# Nanobody swaps on the helical face of a DUF3368 domain protein

The binder, a 112-residue nanobody, covers a mostly helical surface near the C-terminus of a DUF3368 domain-containing protein from Gammaproteobacteria. All structures here, and every gain, loss or tie reported, come from computation rather than measurement.

Target sequence: MIVFTDNDILIKLAGCDLLLPFCEAIQTQDSDFFVTPSAKFAIPKQGKKKLTNPQCLQQLHEFLGRTNIIQDVVPQTELLDELLNAQNIDGGEAQLILSAYNSPSSKLATGDKRCLASLLATPSLSEIANSLAGRVYTLETAMLILISRLGFDAINQKVIERCVVDGTLNLAFGEHRTIDNAVECLSSYCSKLKLLLAESHLLNSA

Starting nanobody: EVQLVESGGGLVQAGGSLRLSCVASGIDVSERFMAWYRQPPGNERDWVATIGKLTINYADSVKGRFTVSRDNAKNTLYLQMNSLEPEDTATYYCWDNDNEIWGQGTLVTVSS

The two are predicted to dock like this:
């Protein structure tokens, strides 16, 4: 299964020591992940800045060494222009979305919920949005999948010990937090995106 | 339009109490995952409390002193603050997790 991914979700999962557990949970490996050419150069610098734990940074580096680079998707300039005209969708995000659209059995992993919300809210992009239905991982859905596979206590401890800053992880997880709190928080944060989300049955009803 | 409007802040002496209100419009506060945050002068915004359908949680610094609740009929979220300390001085914000929306904040000043 091919996964097109952005920088933020890889760095955040690495910072929690959950990147490889996530790959295992969705039955993939690092060589199934595809990044943009610009992301391949940006992720090492961003990871060094955001990940204070050398072991997390080394895992991210090793993962990236085995990921693939998305080839340039030039032939669909009209769809690319439509994506770039939408609010909150930049060139890198547009490339990821088009790559996933052109590979119907693939998944998209992204931490940018504003981009996904704009995709859902833009009528001229409805064909792309419908094609991506049930095919998107966010950080929140990745955490819900990890909880369901490995149990809350194990994931909670990983998130407590993380070396990366994330506001939603801070609300969902903590020393005195429960699985119900984590599920409610993570589901609430991505509930508007439910149509797109892989394994959306893990979300609570809002 | 989703709007959150905080009120009830003011000047209070240490040991005193205040109740903050967050009146919502454009959403229904019932069963929603919402939070209170605070921003001390010159510092970053800190989490204070969360309230969901099934769960309520507090930051360690406020446990036992603060209580979050809601009145669904008034579409209002509350923060009851007891045994106030000068370190509780901050602008307090209401947060709707679904929409990622802040209120404008209400200032609480606790004097010694």
């Amino acid at each position: 299964m091919i996964v097109f991914t952005d920088n933020d979700i890889l760095i955040k999962l690495a910072g929690c020591d959950l990147l490889l557990p996530f790959c295992e949970a969705i039955q993939t490996q690092d060589s199934d992940f595809f990044v943009t050419p610009s992301a391949k150069f940006a992720i090492p610098k961003q990871g060094k800045k955001k990940l204070t734990n050398p072991q997390c940074l080394q895992q991210l580096h090793e993962f990236l060494g085995r990921t693939n680079i998305i080839q340039d998707v030039v032939p669909q300039t009209e769809l690319l222009d439509e994506l770039l005209n939408a609010q909150n969708i930049d060139g890198g995000e547009a490339q990821l979305i088009l790559s996933a659209y052109n590979s119907p059995s693939s998944k998209l992993a992204t931490g940018d919920k504003r981009c996904l919300a704009s995709l859902l809210a833009t009528p001229s992009l409805s064909e792309i949005a419908n094609s991506l239905a049930g095919r998107v991982y966010t950080l929140e859905t990745a955490m819900l999948i990890l909880i369901s596979r490995l149990g809350f206590d194990a994931i909670n401890q990983k998130v407590i010990e993380r070396c990366v800053v994330d506001g939603t992880l801070n609300l969902a997880f903590g020393e005195h937090r429960t699985i119900d709190n984590a599920v409610e928080c993570l589901s609430s944060y991505c509930s508007k995106l439910k149509l797109l989300l892989a394994e959306s049955h893990l979300l609570n009803s809002a | 339009e989703v709007q959150l409007v905080e009120s009830g802040g003011g000047l209070v002496q240490a040991g005193g109490s205040l109740r903050l209100s967050c009146v919502a419009s454009g959403i229904d506060v019932s069963e929603r995952f919402m939070a209170w945050y605070r921003q001390p002068p010159g510092n970053e915004r800190d989490w204070v409390a969360t309230i969901g359908k099934l769960t309520i949680n507090y930051a360690d610094s406020v446990k036992g002193r603060f209580t979050v609740s809601r009145d669904n009929a008034k579409n209002t979220l509350y923060l009851q603050m007891n045994s106030l300390e000068p370190e509780d001085t901050a602008t307090y914000y209401c947060w709707d997790n679904d929409n990622e929306i802040w209120g404008q904040g209400t200032l609480v000043t606790v004097s010694s």

Numbering is sequential along each chain, with no antibody scheme, and "position" always refers to the binder. At the start, binder F33 in CDR1 lies against target N181, E184, C185 and S188. CDR2 meets the target from R177 to E184, CDR3 meets it from C185 to K192, and framework Y37 and W47 cover target L171. Each candidate is made from, and compared with, the best design so far, called the working design.

## CDR2 and the target's R177 to E184 stretch

With K to I at position 53 and L to K at position 54 in place, the target is predicted to be engaged better than by the starting design. Both CDR2 positions keep their backbone hydrogen bonds to target E184, although K54 lacks the side-chain packing that L54 made there. Lysine may suit the acidic surroundings better at position 54, but no new contact explains the gain. Both swaps enter the working design.

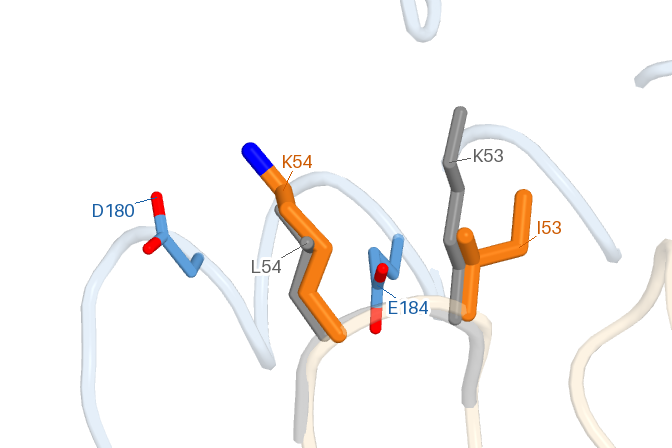
K to I at position 53 and L to K at position 54 near target D180 and E184, with old side chains gray, new ones orange and target residues blue. Here and below, any dashes link polar atoms that lie close in one sampled model; only those that persist from model to model count as bonds in the text.

In predicted binding, the candidate with I to F at position 53 and K to R at position 54 is severely impaired. It has no reliable placement on the target. The charge is conserved, so the larger side chains may disturb the backbone approach to target E184.

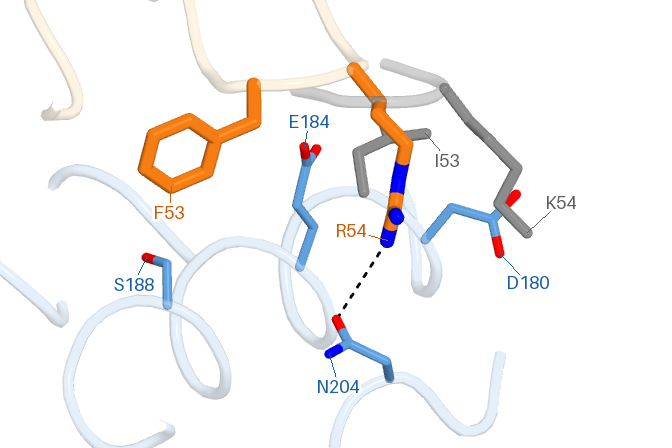
I to F at position 53 and K to R at position 54, with target D180, E184 and S188.

When it comes to K to L at position 54 with N to D at position 57, modelled binding gets much worse. Binder N57 had rested against target R177 and hydrogen-bonded to N181, and now no dependable complex emerges. Aspartate cannot donate a hydrogen bond as asparagine can, which may matter, though the return to leucine could also contribute.

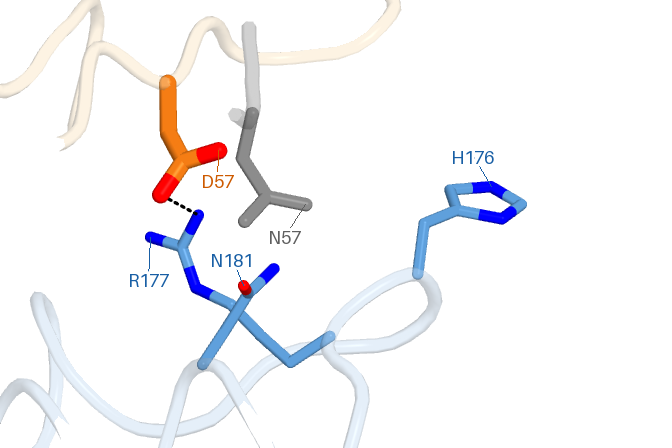
N to D at position 57, with target H176, R177 and N181.

For G to S at position 52 with W to L at position 95, computed binding is far lower, and the orientation is uncertain. Binder G52 only grazed target E184, and W95 in CDR3 only grazed L171 and Y189. Such light contacts do not explain the loss, though the tryptophan may support the binder's own loop.

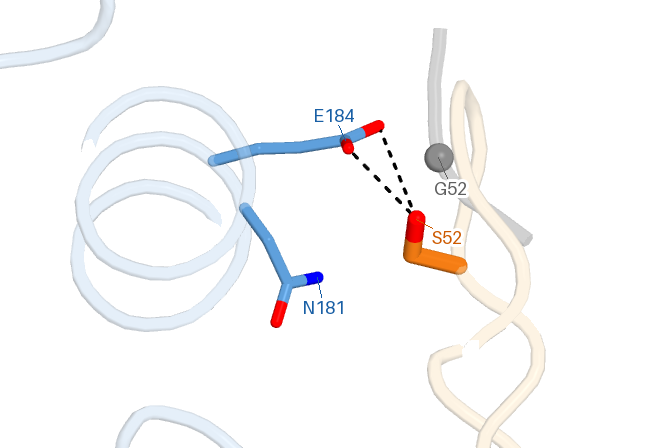
G to S at position 52, with target N181 and E184.

## The three loops along the target's N181 to K192 helix

With F to G at position 33 and E to I at position 100 in place, the target is predicted to be engaged far worse than by the working design. The binder finds no settled position. Glycine removes the ring that covered target N181, E184 and C185, while isoleucine cannot reproduce the hydrogen bond from binder E100 to target Y189.

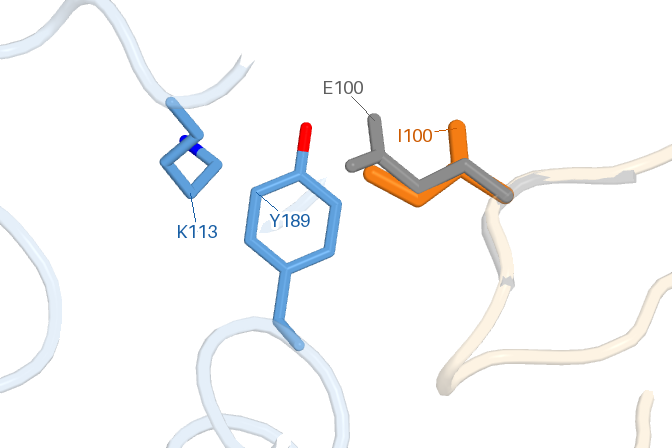
E to I at position 100, overlaid on the earlier pose, with target K113 and Y189.

Modelled binding of the candidate with G to L at position 52 and N to R at position 97 is heavily impaired. Binder N97 had hydrogen-bonded to the target's C185 backbone and to S188, while lying against Y189. No credible complex remains, perhaps because both swaps add bulk close to the helix.

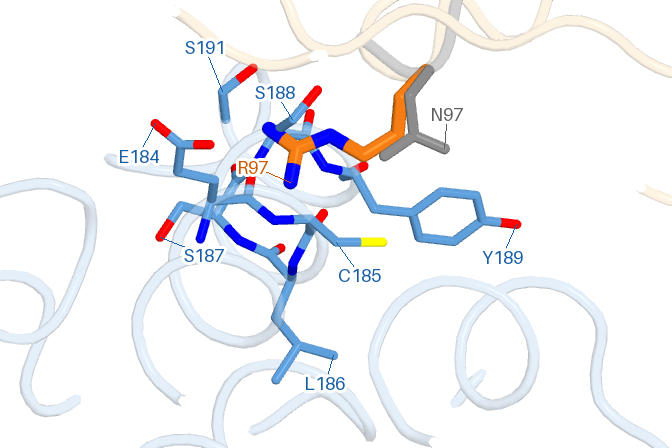
N to R at position 97, overlaid on the earlier pose, with target C185, S188 and Y189.

As for I to F at position 53 with N to M at position 57, predicted binding gets much worse, leaving the arrangement unresolved. Methionine cannot replace the amide's hydrogen bond to target N181. The phenylalanine, shared with an earlier unfavorable candidate, is equally suspect.

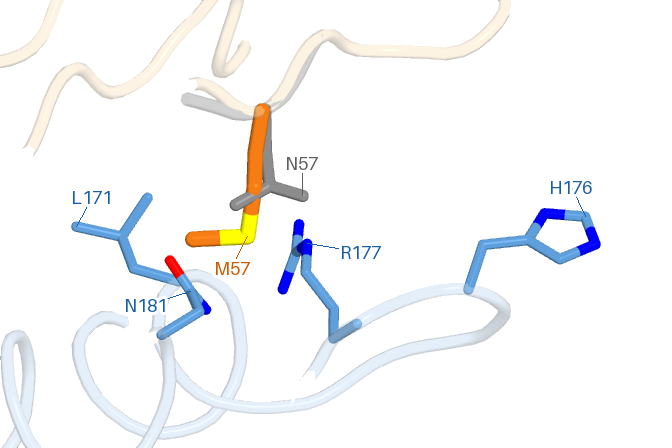
N to M at position 57, overlaid on the earlier pose, with target L171, R177 and N181.

For I to Y at position 53 with N to K at position 97, expected binding is far lower, and no pose can be trusted. An aromatic ring again sits beside the backbone link to target E184. Lysine, like arginine, is probably too long to mimic the short reach of binder N97 to the target's C185 backbone.

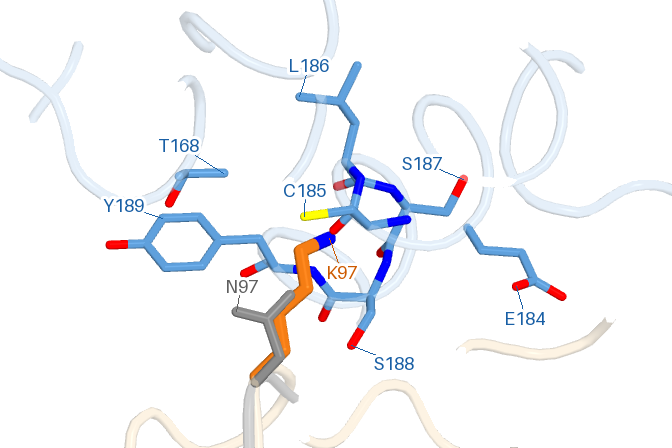
N to K at position 97, overlaid on the earlier pose, with target C185, S188 and Y189.

With I to V at position 53 and D to I at position 98 in place, the target is engaged far worse in the prediction. Binder V53 keeps the backbone bond to target E184. In CDR3, D98 had hydrogen-bonded to target S188 and S191, whereas I98 merely leans on S188 and K192. Those missing polar links are the likelier cause.

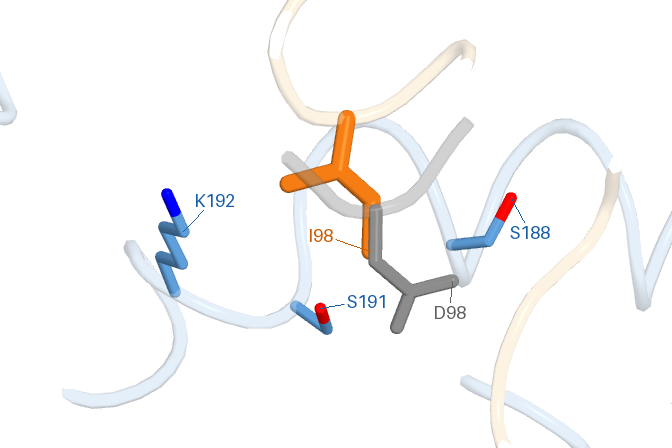
D to I at position 98, with target S188, S191 and K192.

## The L171 patch and the flanking loops

In computed binding, the candidate with T to L at position 50 and N to W at position 99 is strongly impaired. In CDR2, L50 fills in against target L171 and R177, where threonine made only faint contact with L171 and N181. However, binder W99 gives up the hydrogen bond to target K192 and just brushes K113, R114 and K192.

Binder F33 gains a backbone bond to target S188 but loses its packing against N181, and binder N57 loses its packing against target R177. The added bulk seems to unsettle neighbouring contacts.

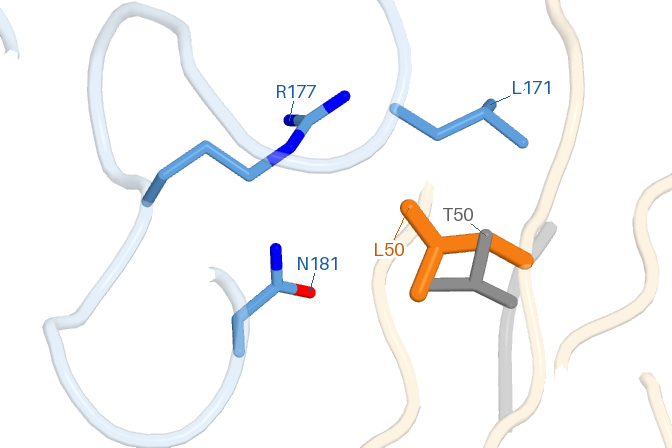
T to L at position 50, with target L171, R177 and N181.

When it comes to F to V at position 33 with I to G at position 53, predicted binding gets worse. The nanobody adopts a different pose: V33 sits against target G167, L171 and Y189, and the backbone of G53 bonds to Y189 instead of E184. A smaller side chain and a more flexible loop may no longer hold the original register.

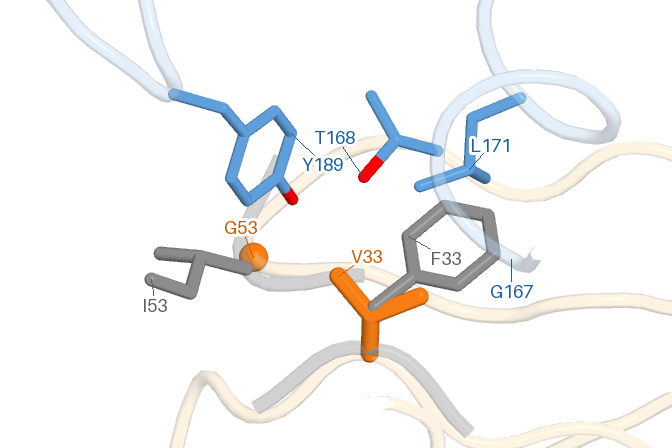
F to V at position 33 and I to G at position 53, with the old binder overlaid on the new pose beside target G167, L171 and Y189.

For K to H at position 54 with T to K at position 55, modelled binding is much lower, with no convincing placement. Binder T55 had nestled against target D180 and N181 and bonded to E184 through both backbone and side chain. Lysine complements the local charge but probably cannot copy that compact geometry, and the histidine's share is unknown.

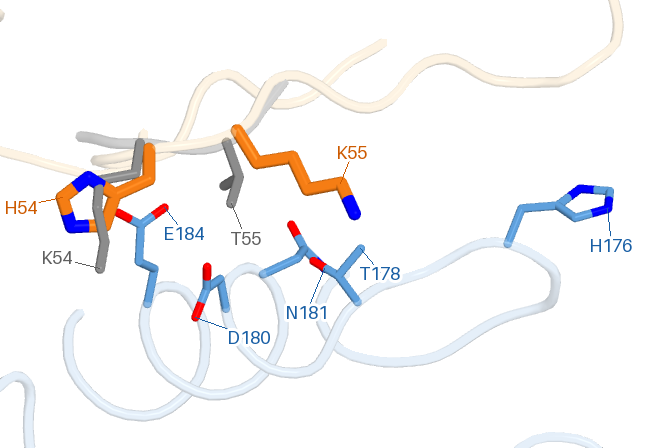
K to H at position 54 and T to K at position 55, overlaid on the earlier pose, with target D180, N181 and E184.

With F to T at position 33 and N to V at position 97 in place, the target is expected to be engaged far worse than by the working design. The complex is poorly defined. Threonine offers less surface than the ring, and valine lacks the amide that bonded to target C185 and S188, so both swaps may loosen the hold on the same helix.

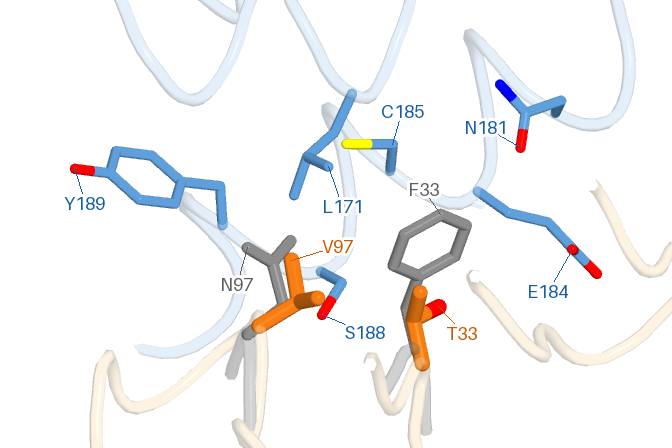
F to T at position 33 and N to V at position 97, overlaid on the earlier pose, with target N181, E184, C185, S188 and Y189.

## The S188 to K192 edge and the CDR1 contact

In predicted binding, the candidate with N to I at position 97 and D to Y at position 98 is impaired. Binder I97 still touches target S188 and Y189 but makes no hydrogen bonds. Binder Y98 trades the bonds to target S188 and S191 for packing and a backbone bond at K192, and binder E100 stops packing against target Y189. Nonpolar surface appears to be a poor substitute for this polar network.

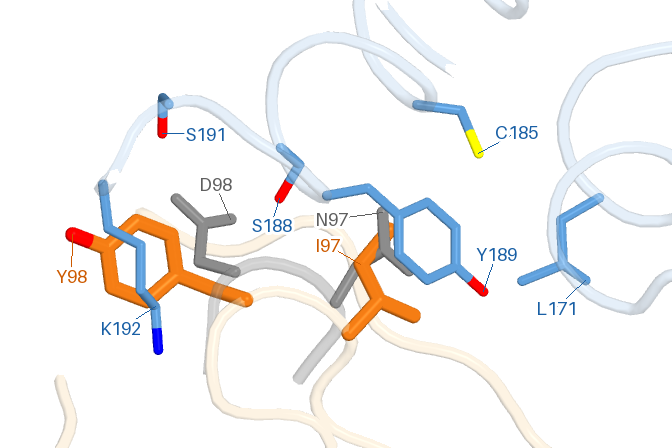
N to I at position 97 and D to Y at position 98, with target C185, S188, Y189, S191 and K192.

As for G to S at position 52 with D to A at position 98, computed binding stays about where it was. Binder S52 now meets and hydrogen-bonds to target E184, while A98 exchanges the bonds to target S188 and S191 for a backbone bond to K113. Binder K54 settles against target D180 and E184, and T55 moves its side-chain bond from E184 to N181.

Gains and losses may cancel, and neither swap is kept. Serine can evidently fit at position 52, which casts suspicion on W to L at position 95 in the earlier pairing.

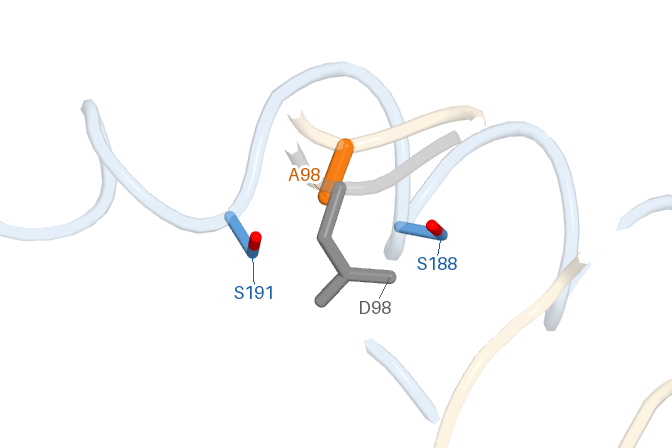
D to A at position 98, with target S188 and S191.

For F to N at position 33 with N to A at position 99, predicted binding is far lower, and the binder's location is unclear. Asparagine probably cannot cover the target helix as the ring did, and alanine has no side-chain group to bond to target K192.

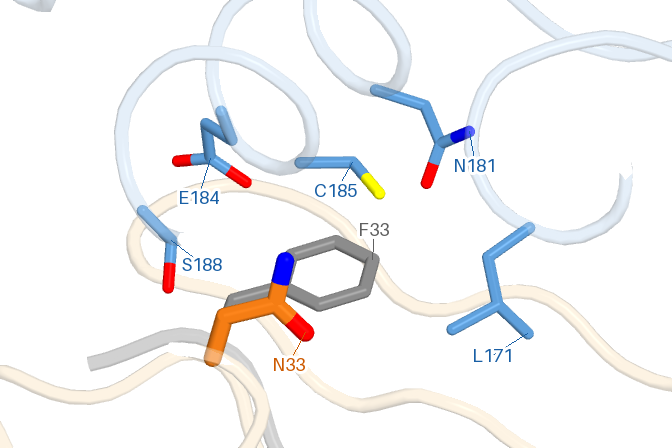
F to N at position 33, overlaid on the earlier pose, with target N181, E184, C185 and S188.

With D to I at position 28 and D to N at position 98 in place, the target is predicted to be engaged better than by the working design. Position 28, in CDR1, has no stable target contact before or after. Binder N98 hydrogen-bonds to target S191 and the S188 backbone, and its own backbone bonds to K113. Binder E100 also gains a salt bridge to target K113.

The neutral amide plausibly keeps the polar fit while adding a donor for the target's backbone, though an indirect effect of position 28 cannot be excluded. Both swaps join the working design.

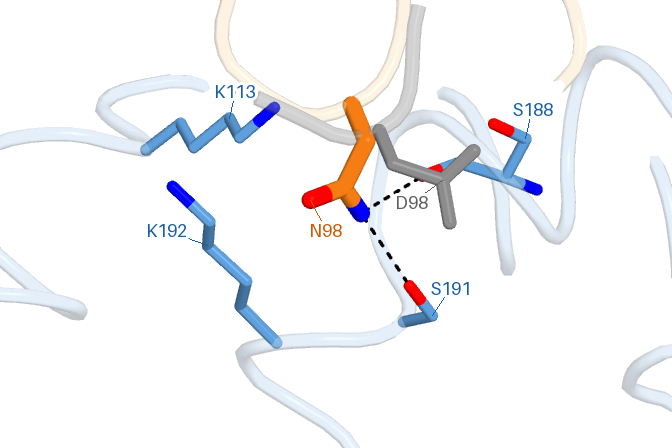
D to N at position 98, with target K113, S188, S191 and K192.

Modelled binding of the candidate with F to Y at position 33 and N to D at position 57 is greatly impaired, with no trustworthy pose. Binder F33 had been lying among target L171, N181, E184 and C185, where an extra hydroxyl may not fit. Aspartate at position 57 also appears for a second time in a large loss, so the tyrosine cannot be singled out.

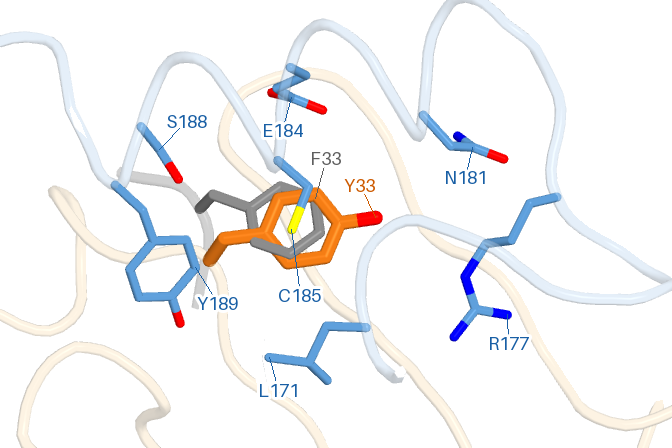
F to Y at position 33, with target L171, N181, E184 and C185.

## The complete interface

The best design overall carries D to I at position 28, K to I at position 53, L to K at position 54 and D to N at position 98. It is predicted to bind far better than the start, and its interface is modelled with confidence.

Final sequence: EVQLVESGGGLVQAGGSLRLSCVASGIIVSERFMAWYRQPPGNERDWVATIGIKTINYADSVKGRFTVSRDNAKNTLYLQMNSLEPEDTATYYCWDNNNEIWGQGTLVTVSS

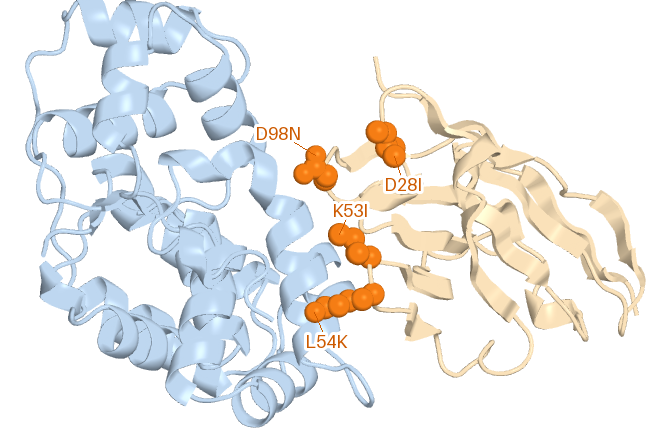
The final complex, with the target pale blue, the binder pale orange and the side chains that differ from the start as orange spheres.

Because every swap came in a pair, the individual preferences are inferences. The predictions favor phenylalanine at position 33, spanning target L171 and the N181 to C185 turn, with binder Y37, W47 and T50 also covering L171. In CDR2, they favor I53 and K54 presenting their backbone to target E184, a compact hydroxyl at position 55 for the same residue, and an amide at position 57 for target N181.

In CDR3, they favor asparagines at positions 97, 98 and 99, bonding to target C185, S188, S191 and K192, and a glutamate at position 100 that links target K113 and Y189. They disfavor shrinking F33, aromatic rings at position 53, aspartate at position 57, and long or bulky nonpolar side chains at positions 97 to 99. Beyond the L171 patch, this surface appears to want short polar groups placed for hydrogen bonding.